Researcher: The target is a TetR family transcriptional regulator from Gammaproteobacteria, and the binder is a nanobody. How does the starting design sit on it?

Target sequence: MSMRARQDAEKQERRASILDAAERVFFAKGYDRATMDDIARQAKLSRGLLYVYFRDKQDILASIVLRAAESLRQRFRDTDRAELRGIDRIEAMGLNYLAFSIEEPNYFDVLTRAASDWLQADTLKDMNAIQICTGEVMDIMVRAINDGLADNSIDPQQVRNPLETALYLRGALHGVIMLTRNFVHRPEELHNVAPASLVEYTICTLSNSIRQR

Starting nanobody: QVKLEESGGGSVQTGGSLRLTCAASGRTRNVFVMGWFRQAPGKEREFVSGIQLLFGSTGYADSVKGRFTISRDNAKNTVDLQMNSLKPEDTAIYYCAAGQPASATLTEDRVLYWGQGTQVTVSS

Here is the predicted structure of the unmutated complex.
């Protein structure tokens, strides 16, 4: 390893350590209340050194959003199995999205807020990596739908456009997951329907809506 | 890569009980169902039981309902099949299987990983 490559690796390691500290601050206090001073203290760095790596709190948040998007992308890559028919891959991706929401709840929340809040942020080139990453997740879903049309596991009369279908399936599942998360402490708002049962029903119903009979 | 290892097979008399265990190792994050198939001599391999790892739901072939119980151990990443009231017809090689469906019932075309199999013999 060259001297330049070692120096670059050390800088990347420091940057990753700062992001780890920032995640602890953001997930404990919330983004709005978190300050650069909080992050510097958590990272055990001077404020000046922190600003060498990141311009501001929003710059740090964008890097955390990218981490979350990369985590989701890796899960979808890992479940995109060529051995399976397209409909079965779509079903597995729904289960994977649920598993992500349970196993990485803070990253799930960060991605959810980025979808609603990033319209107020400038559409900077710094956000291009996030868009490419989430676009790859959608590409995996669209490929599974196209493969299902080709292998006759997906009903072409139920798929007007593969991209629209992918967006619909993800949106519908996301909405039900959010419903169950929003009312975890208020089960009467779900009329005492068990959250896990509702999500299971949703995944099966969404998958069957496009399944070739 | 996911590796499945069965244990607990053997011989027992009619009416007896056995407990099979399947341990999963490797990249198990993407496994959503584990279960069991069996193959008797001269017959095709058939589904026995499965458990959905996200929802906890279970599935059973009609021939084993009420006699077999599938369960999981979250701490050990294992799935057990408790087989009670065994009959000579239950004699088979039992295979652990894993896949990614939402249903606890697996079909062979949706199995991604197979174990090596363990022999169960039920004598008269």
């Amino acid at each position: 390893m060259s001297m330049r490559a070692r120096q670059d690796a050390e800088k990347q390691e420091r940057r990753a350590s700062i992001l780890d500290a920032a995640e602890r601050v953001f997930f404990a206090k919330g983004y709005d209340r978190a300050t650069m001073d909080d992050i510097a203290r958590q990272a055990k760095l001077s404020r000046g050194l922190l600003y060498v790596y990141f311009r501001d709190k929003q710059d740090i948040l964008a890097s955390i959003v990218l981490r979350a998007a990369e985590s989701l992308r890796q899960r979808f890559r890992d479940t995109d199995r060529a051995e399976l028919r397209g409909i079965d891959r779509i079903e597995a991706m729904g289960l994977n999205y649920l598993a992500f929401s349970i196993e990485e709840p803070n990253y799930f929340d960060v991605l959810t807020r980025a979808a609603s809040d990033w319209l107020q942020a400038d559409t900077l080139k710094d956000m291009n990596a996030i868009q490419i990453c989430t676009g790859e997740v959608m590409d995996i879903m669209v490929r599974a739908i196209n493969d299902g049309l080709a292998d006759n596991s997906i009903d072409p009369q139920q798929v007007r456009n593969p991209l629209e279908t992918a967006l619909y399936l993800r949106g519908a599942l996301h909405g039900v997951i959010m419903l169950t998360r929003n009312f975890v402490h208020r089960p009467e708002e779900l009329h005492n329907v068990a959250p896990a049962s509702l999500v299971e029903y949703t995944i099966c119903t969404l998958s069957n809506s496009i399944r070739q009979r | 890569q996911v590796k499945l290892e069965e244990s607990g097979g053997g011989s027992v008399q009619t009416g007896g009980s056995l407990r099979l265990t399947c341990a999963a190792s490797g990249r198990t994050r993407n496994v959503f169902v584990m279960g069991w198939f069996r193959q008797a001599p001269g017959k095709e391999r058939e589904f026995v039981s499965g458990i959905q790892l996200l929802f906890g739901s279970t599935g059973y072939a009609d021939s084993v309902k009420g006699r077999f119980t599938i369960s999981r151990d979250n701490a050990k990443n294992t799935v057990d099949l408790q087989m009670n009231s065994l009959k000579p017809e239950d004699t088979a090689i039992y295979y652990c299987a894993a896949g990614q469906p939402a249903s606890a019932t697996l079909t062979e075309d949706r199995v991604l990983y197979w174990g090596q199999g363990t022999q169960v013999t039920v004598s008269s």

Modeller: All structures and binding effects here are computed, not measured. Numbering is sequential along each chain, with no antibody scheme. The binder's F32 in CDR1, L54 and F55 in CDR2, and A102 in CDR3 gather around the target's L95. Elsewhere in CDR1, R29 and N30 meet the target's R75 and D78. In CDR3, Q100 rests on the target's A92, R110 forms salt bridges with D88 and E91, and L112 and Y113 reach the loop containing R81.

Researcher: What happens with A102->H in CDR3?

Modeller: It scores below the starting design. Histidine keeps alanine's contacts with the target's E91 and L95, including a backbone hydrogen bond to E91. It adds another hydrogen bond to E91 and reaches C204. These gains don't explain the result, though fitting a bulky polar ring here may carry a cost.

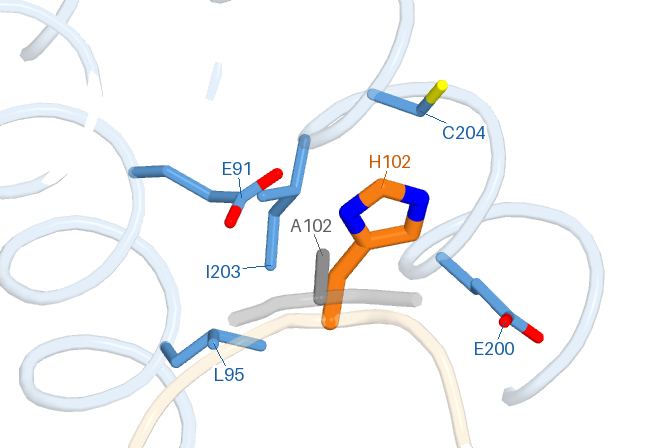
A102->H near the target's E91, L95 and C204, with the old side chain gray, the new one orange and target residues blue. These views use one predicted model apiece and draw its polar contacts as dashes; only those that persist from model to model count as bonds in the text.

Researcher: And F32->M together with Q100->L?

Modeller: The calculation strongly disfavors the pair. Originally F32 lies against the target's L95 and N96, and Q100 against A92. The variant cannot be placed reliably, so its contacts are unknown. It gives up both an aromatic ring and a polar amide, and either loss could matter.

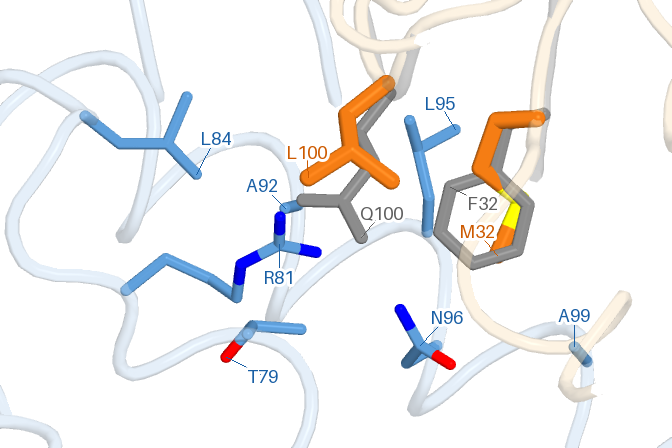
F32->M and Q100->L with the target's T79, A92, L95 and N96.

Researcher: How does F55->I fare in CDR2?

Modeller: It scores far below the starting design. Phenylalanine spans the target's L95, L98 and E200, whereas isoleucine trades L95 for A196. The binder's L112 also leaves the target's E83 and L84. Hydrophobicity alone seems insufficient here, and shape probably matters.

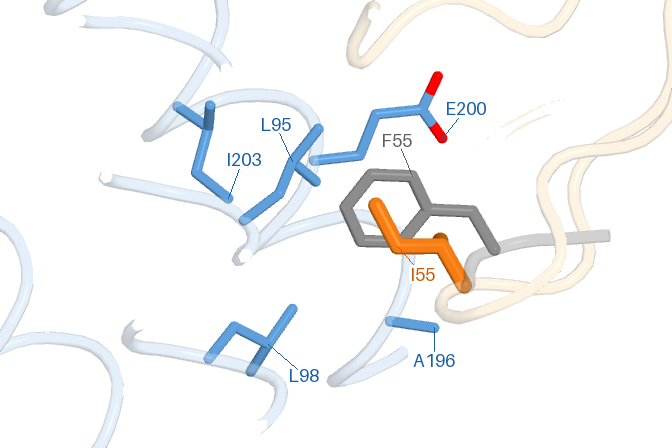
F55->I among the target's L95, L98, A196 and E200.

Researcher: What about F55->L with D109->Q in CDR3?

Modeller: This trial is disfavored too, by a smaller margin. Leucine likewise exchanges the target's L95 for A196, keeping L98 and E200. D109 only grazes the target's L84 and R85, and glutamine makes no lasting contact. The lost reach to L95 is a plausible cause, but the two changes can't be separated.

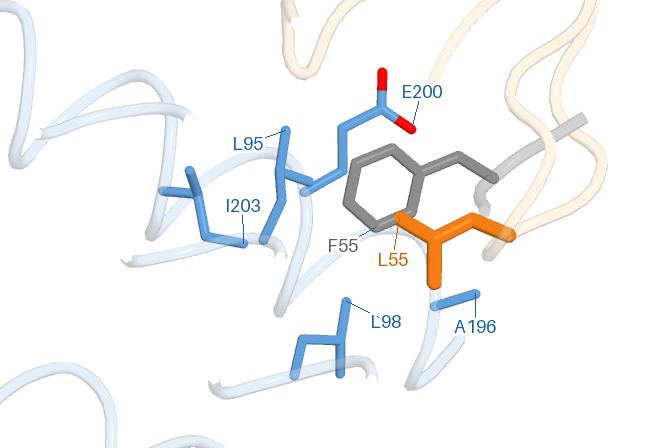
F55->L beside the target's L95, L98, A196 and E200.

Researcher: What does R29->Y do in CDR1?

Modeller: The calculation favors it, and it becomes the parent sequence, the design that subsequent changes build on. Arginine puts a positive charge beside the target's positive R75. Tyrosine keeps that contact without the charge and extends to Q74 and D78. The binder's Q100 also gains a hydrogen bond to the target's T79 backbone. Less repulsion and a broader contact probably both help.

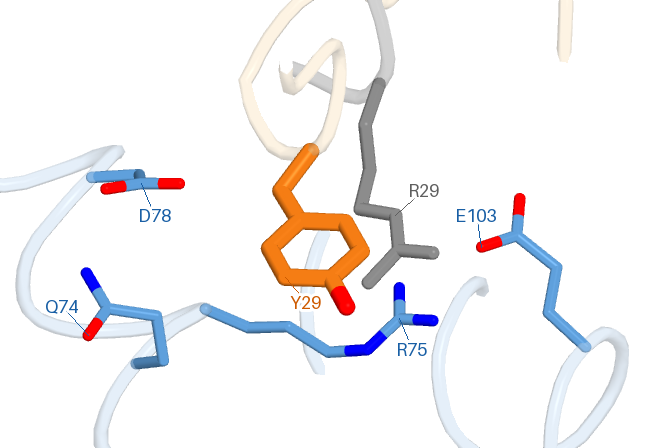
R29->Y with the target's Q74, R75 and D78.

Researcher: And N30->S, next door?

Modeller: It scores above the parent sequence and is carried forward with Y29. Asparagine touches the target's D78 and T79 and hydrogen bonds to the D78 backbone, while serine touches only T79. However, the binder's Y29 now hydrogen bonds to D78, and F32 reaches A92. The smaller residue may let its neighbors settle, even as contacts with the target's Q74 go.

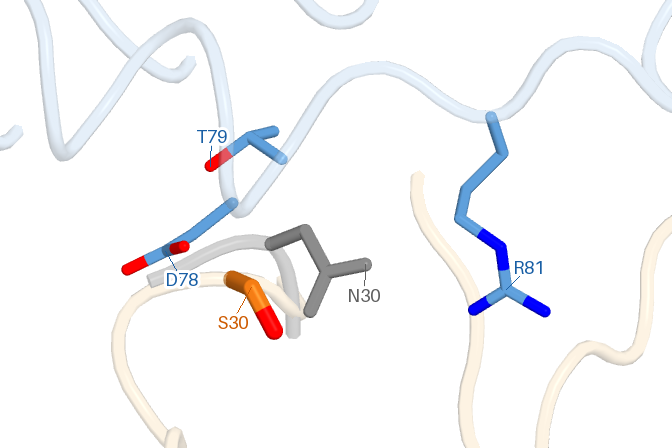
N30->S near the target's D78, T79 and R81.

Researcher: What comes of P101->A and R110->K in CDR3?

Modeller: The pair scores about level with the parent sequence, which stays as it is. Proline and alanine both just brush the target's E91 and L95. Lysine retains arginine's salt bridge to D88 but not the one to E91. That second bridge may be dispensable, unless the alanine offsets its loss.

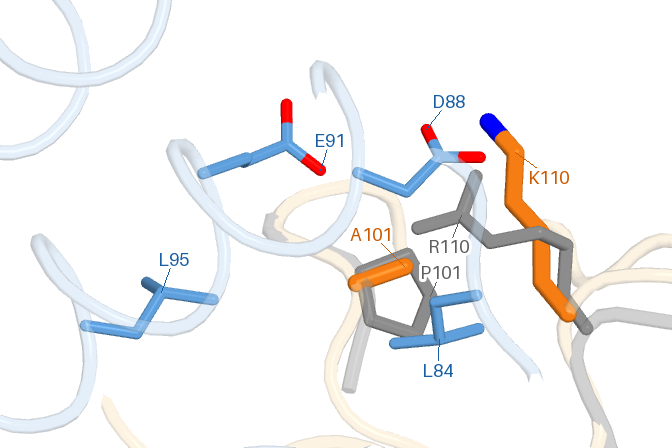
P101->A and R110->K with the target's D88, E91 and L95.

Researcher: How about F32->L alone?

Modeller: It falls far below the parent sequence. The ring touches the target's T79, A92, L95 and N96, and leucine retains only L95. Nearby, the binder's Y29 loses its hydrogen bond to D78, and S30 leaves T79. The broad ring appears both to fill this site and to position CDR1.

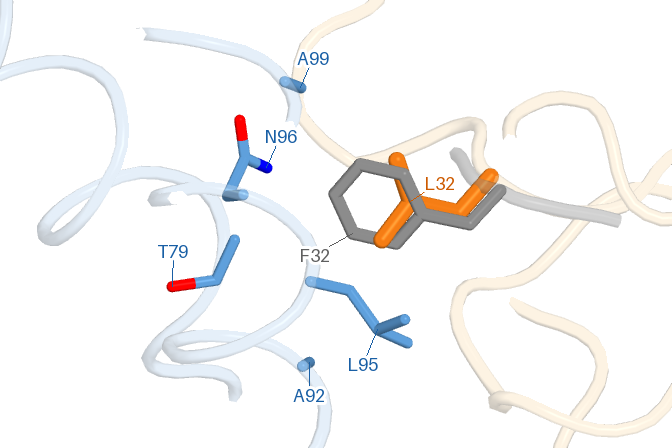
F32->L among the target's T79, A92, L95 and N96.

Researcher: And S30->N combined with F32->V?

Modeller: That is heavily disfavored. In the parent sequence both positions touch the target's T79, with F32 spreading across to N96, but the variant has no dependable predicted placement. It undoes a favored change and shrinks position 32 further than leucine does, so both changes may contribute.

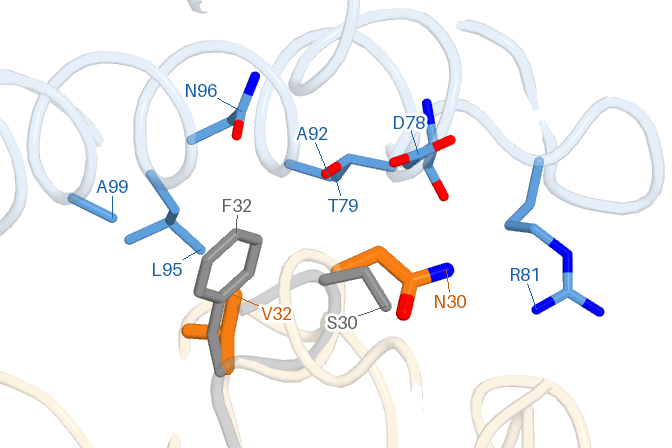
S30->N and F32->V laid onto the parent sequence's pose, near the target's D78, T79, L95 and N96.

Researcher: What of F32->H with R110->L?

Modeller: Together they score well below the parent sequence, a large drop. Histidine stays against the target's L95 and N96 and hydrogen bonds to N96, but loses T79 and A92. Leucine still touches D88, yet without a charge it forms neither of arginine's salt bridges. Either change could account for the drop.

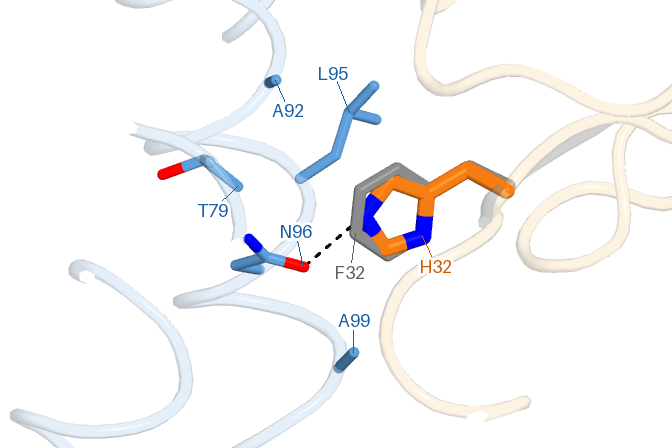
F32->H with the target's T79, A92, L95 and N96.

Researcher: How do F55->N and P101->F do?

Modeller: The calculation disfavors them by a wide margin. Asparagine hydrogen bonds to the target's E200 but gives up phenylalanine's contact with L95 and L98. At 101, the new ring skims E91 and L95 much as proline does. Uncovering the target's leucines is a likely cost, though neither change is isolated.

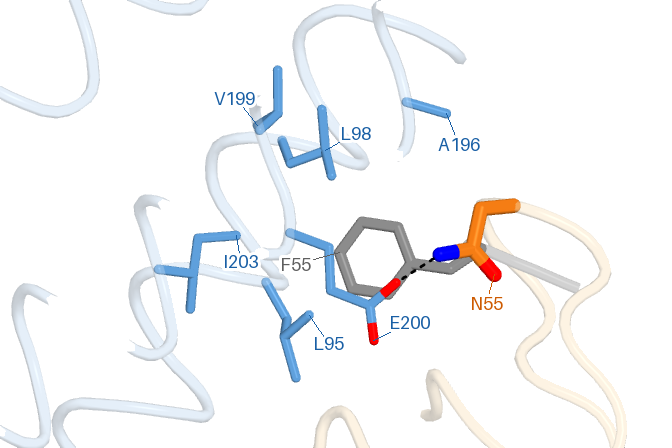
F55->N beside the target's L95, L98 and E200.

Researcher: What does L112->V do in CDR3?

Modeller: It scores below the parent sequence. Leucine lies along the target's R81, E83 and L84, and the shorter valine misses E83. The binder's R110 also loses its salt bridge to E91 and comes near the target's positive R85. A small shift in CDR3 may therefore worsen the charge pairing.

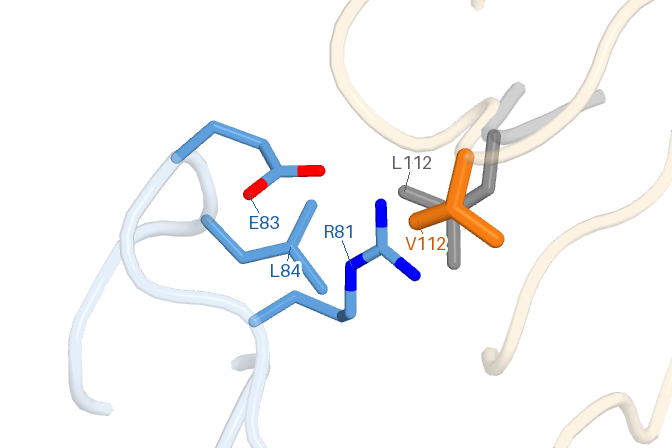
L112->V against the target's R81, E83 and L84.

Researcher: And F55->Y?

Modeller: It is strongly disfavored. Tyrosine meets the same target residues as phenylalanine, L95, L98 and E200, so the contacts offer no explanation. The added hydroxyl may be crowded, or buried without a suitable partner.

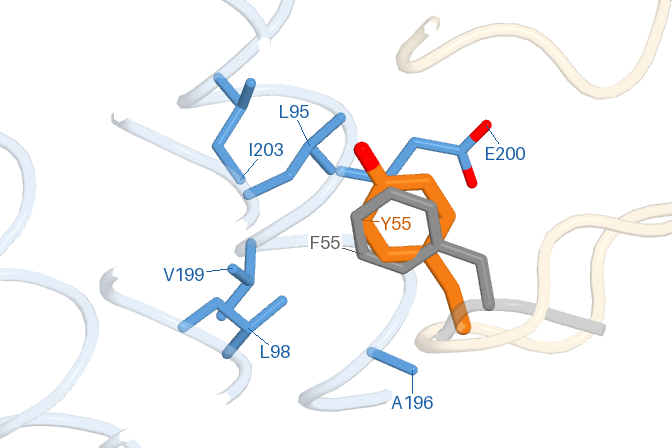
F55->Y among the target's L95, L98, V199 and E200.

Researcher: What happens with R27->F and F32->H, both in CDR1?

Modeller: The variant lands far below the parent sequence. R27 forms a salt bridge with the target's D78, whereas phenylalanine finds no stable partner. Histidine again hydrogen bonds to N96 while losing T79 and A92. Both histidine variants also lose the bond from the binder's Q100 to T79, but each carries a second change, so histidine's share remains uncertain.

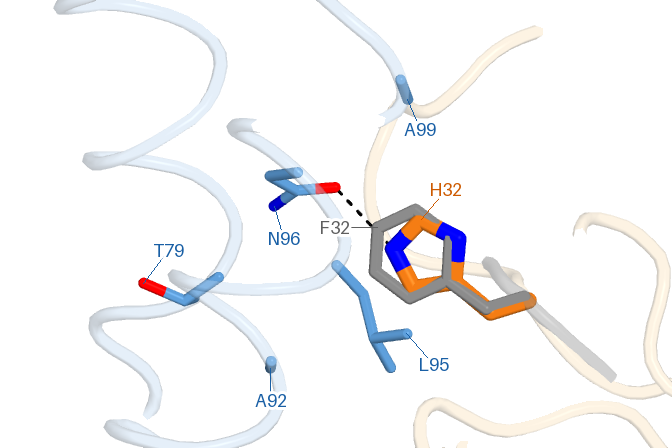
F32->H near the target's T79, A92, L95 and N96.

Researcher: How does Q100->G fare?

Modeller: The calculation puts it far below the parent sequence. Glutamine hydrogen bonds to the target's T79 backbone and rests on A92. Glycine does neither, only glancing off E91 and L95. The binder's R27 and Y29 lose their bonds to D78 as well, suggesting that glutamine helps hold the wider arrangement.

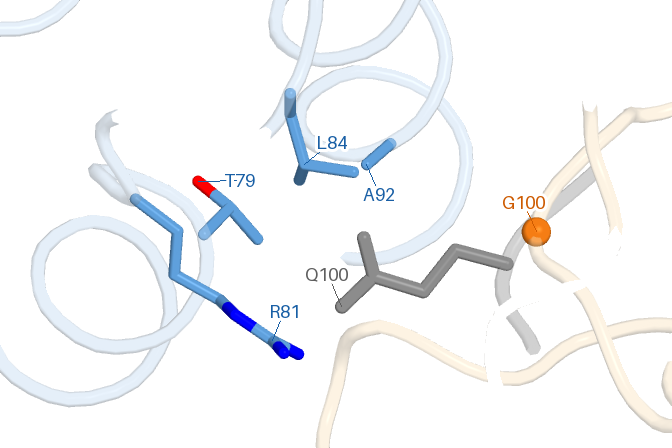
Q100->G with the target's T79, R81, L84 and A92.

Researcher: And Q100->E?

Modeller: It is also sharply disfavored. No reliable pose emerges, so nothing shows what replaces the contacts with the target's T79 and A92. Glutamate is about glutamine's size, but it is charged and its side chain cannot normally donate a hydrogen bond. Together with glycine, this suggests a need for the neutral amide.

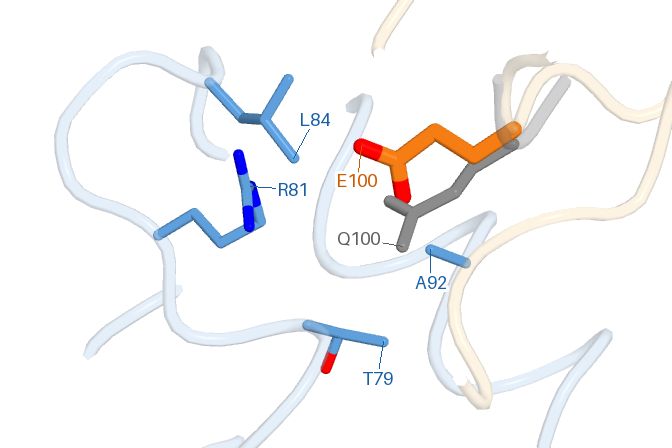
Q100->E near the target's T79, R81, L84 and A92.

Researcher: What about L112->V with Y113->D?

Modeller: This pair scores above the parent sequence and replaces it. Aspartate turns tyrosine's hydrogen bond with the target's R81 into a salt bridge. Valine again loses E83 and keeps R81 and L84, but now its backbone hydrogen bonds to R81. Since L112->V alone is disfavored, Y113->D makes the difference, probably through charge pairing. Whether it needs the valine is untested.

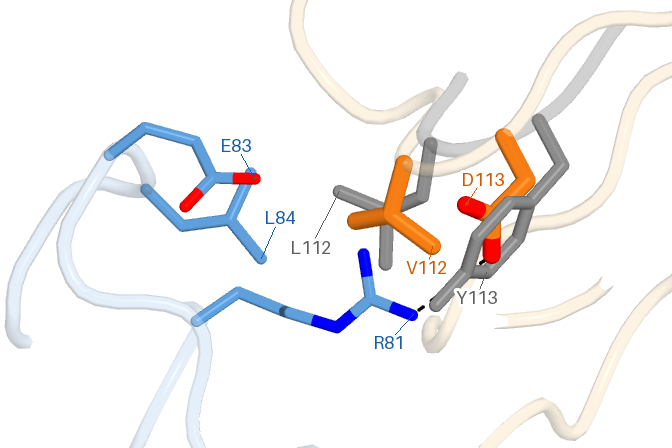
L112->V and Y113->D with the target's R81, E83 and L84.

Researcher: And R27->Y?

Modeller: It scores far below the new parent sequence. Arginine's salt bridge to the target's D78 disappears, and tyrosine makes no consistent contact. The binder's Y29 also loses its touch on R75 and its hydrogen bond to D78. As with phenylalanine, a neutral ring apparently cannot replace the positive charge.

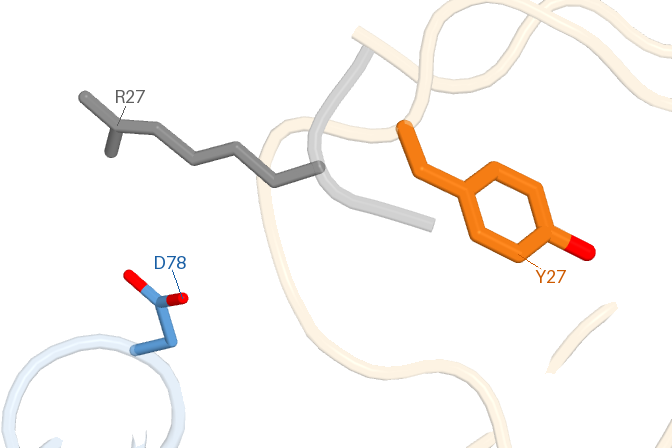
R27->Y beside the target's D78.

Researcher: Which design comes out best overall?

Modeller: The one carrying R29->Y, N30->S, L112->V and Y113->D. It scores far above the start and has a confidently predicted interface, though real binding is unknown.

Final nanobody: QVKLEESGGGSVQTGGSLRLTCAASGRTYSVFVMGWFRQAPGKEREFVSGIQLLFGSTGYADSVKGRFTISRDNAKNTVDLQMNSLKPEDTAIYYCAAGQPASATLTEDRVVDWGQGTQVTVSS

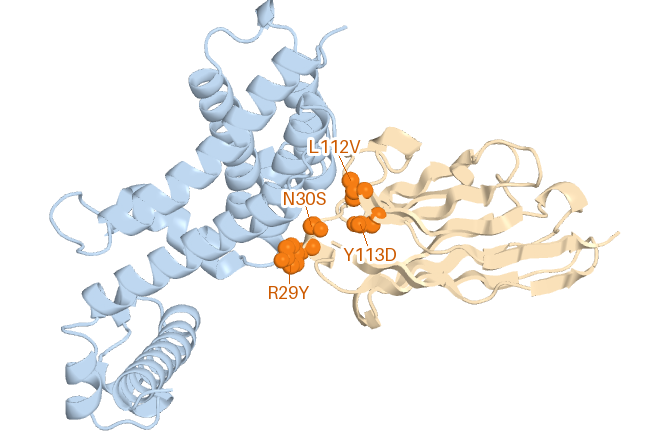
The whole final complex, with the target pale blue, the binder pale orange and side chains that differ from the start as orange spheres.

Researcher: So what does this target want from a binder?

Modeller: The predictions favor hydrophobic cover around the target's L95, with phenylalanine at binder positions 32 and 55, accompanied by L54 and a small A102. They also favor glutamine at 100, bonding to the target's T79 backbone.

Around that core, they favor complementary charges: the binder's R27 opposite D78, and D113, alongside V112, opposite R81. A positive residue at 110 suits the target's D88, although the evidence there comes only from paired changes. Near the target's R75 and T79, they favor neutral tyrosine at 29 and small serine at 30.

The predictions argue against smaller or more polar replacements for either phenylalanine, even tyrosine at 55. They also disfavor glycine or glutamate at 100, histidine at 102, an aromatic ring at 27, a positive charge facing the target's R75, and shortening L112 on its own.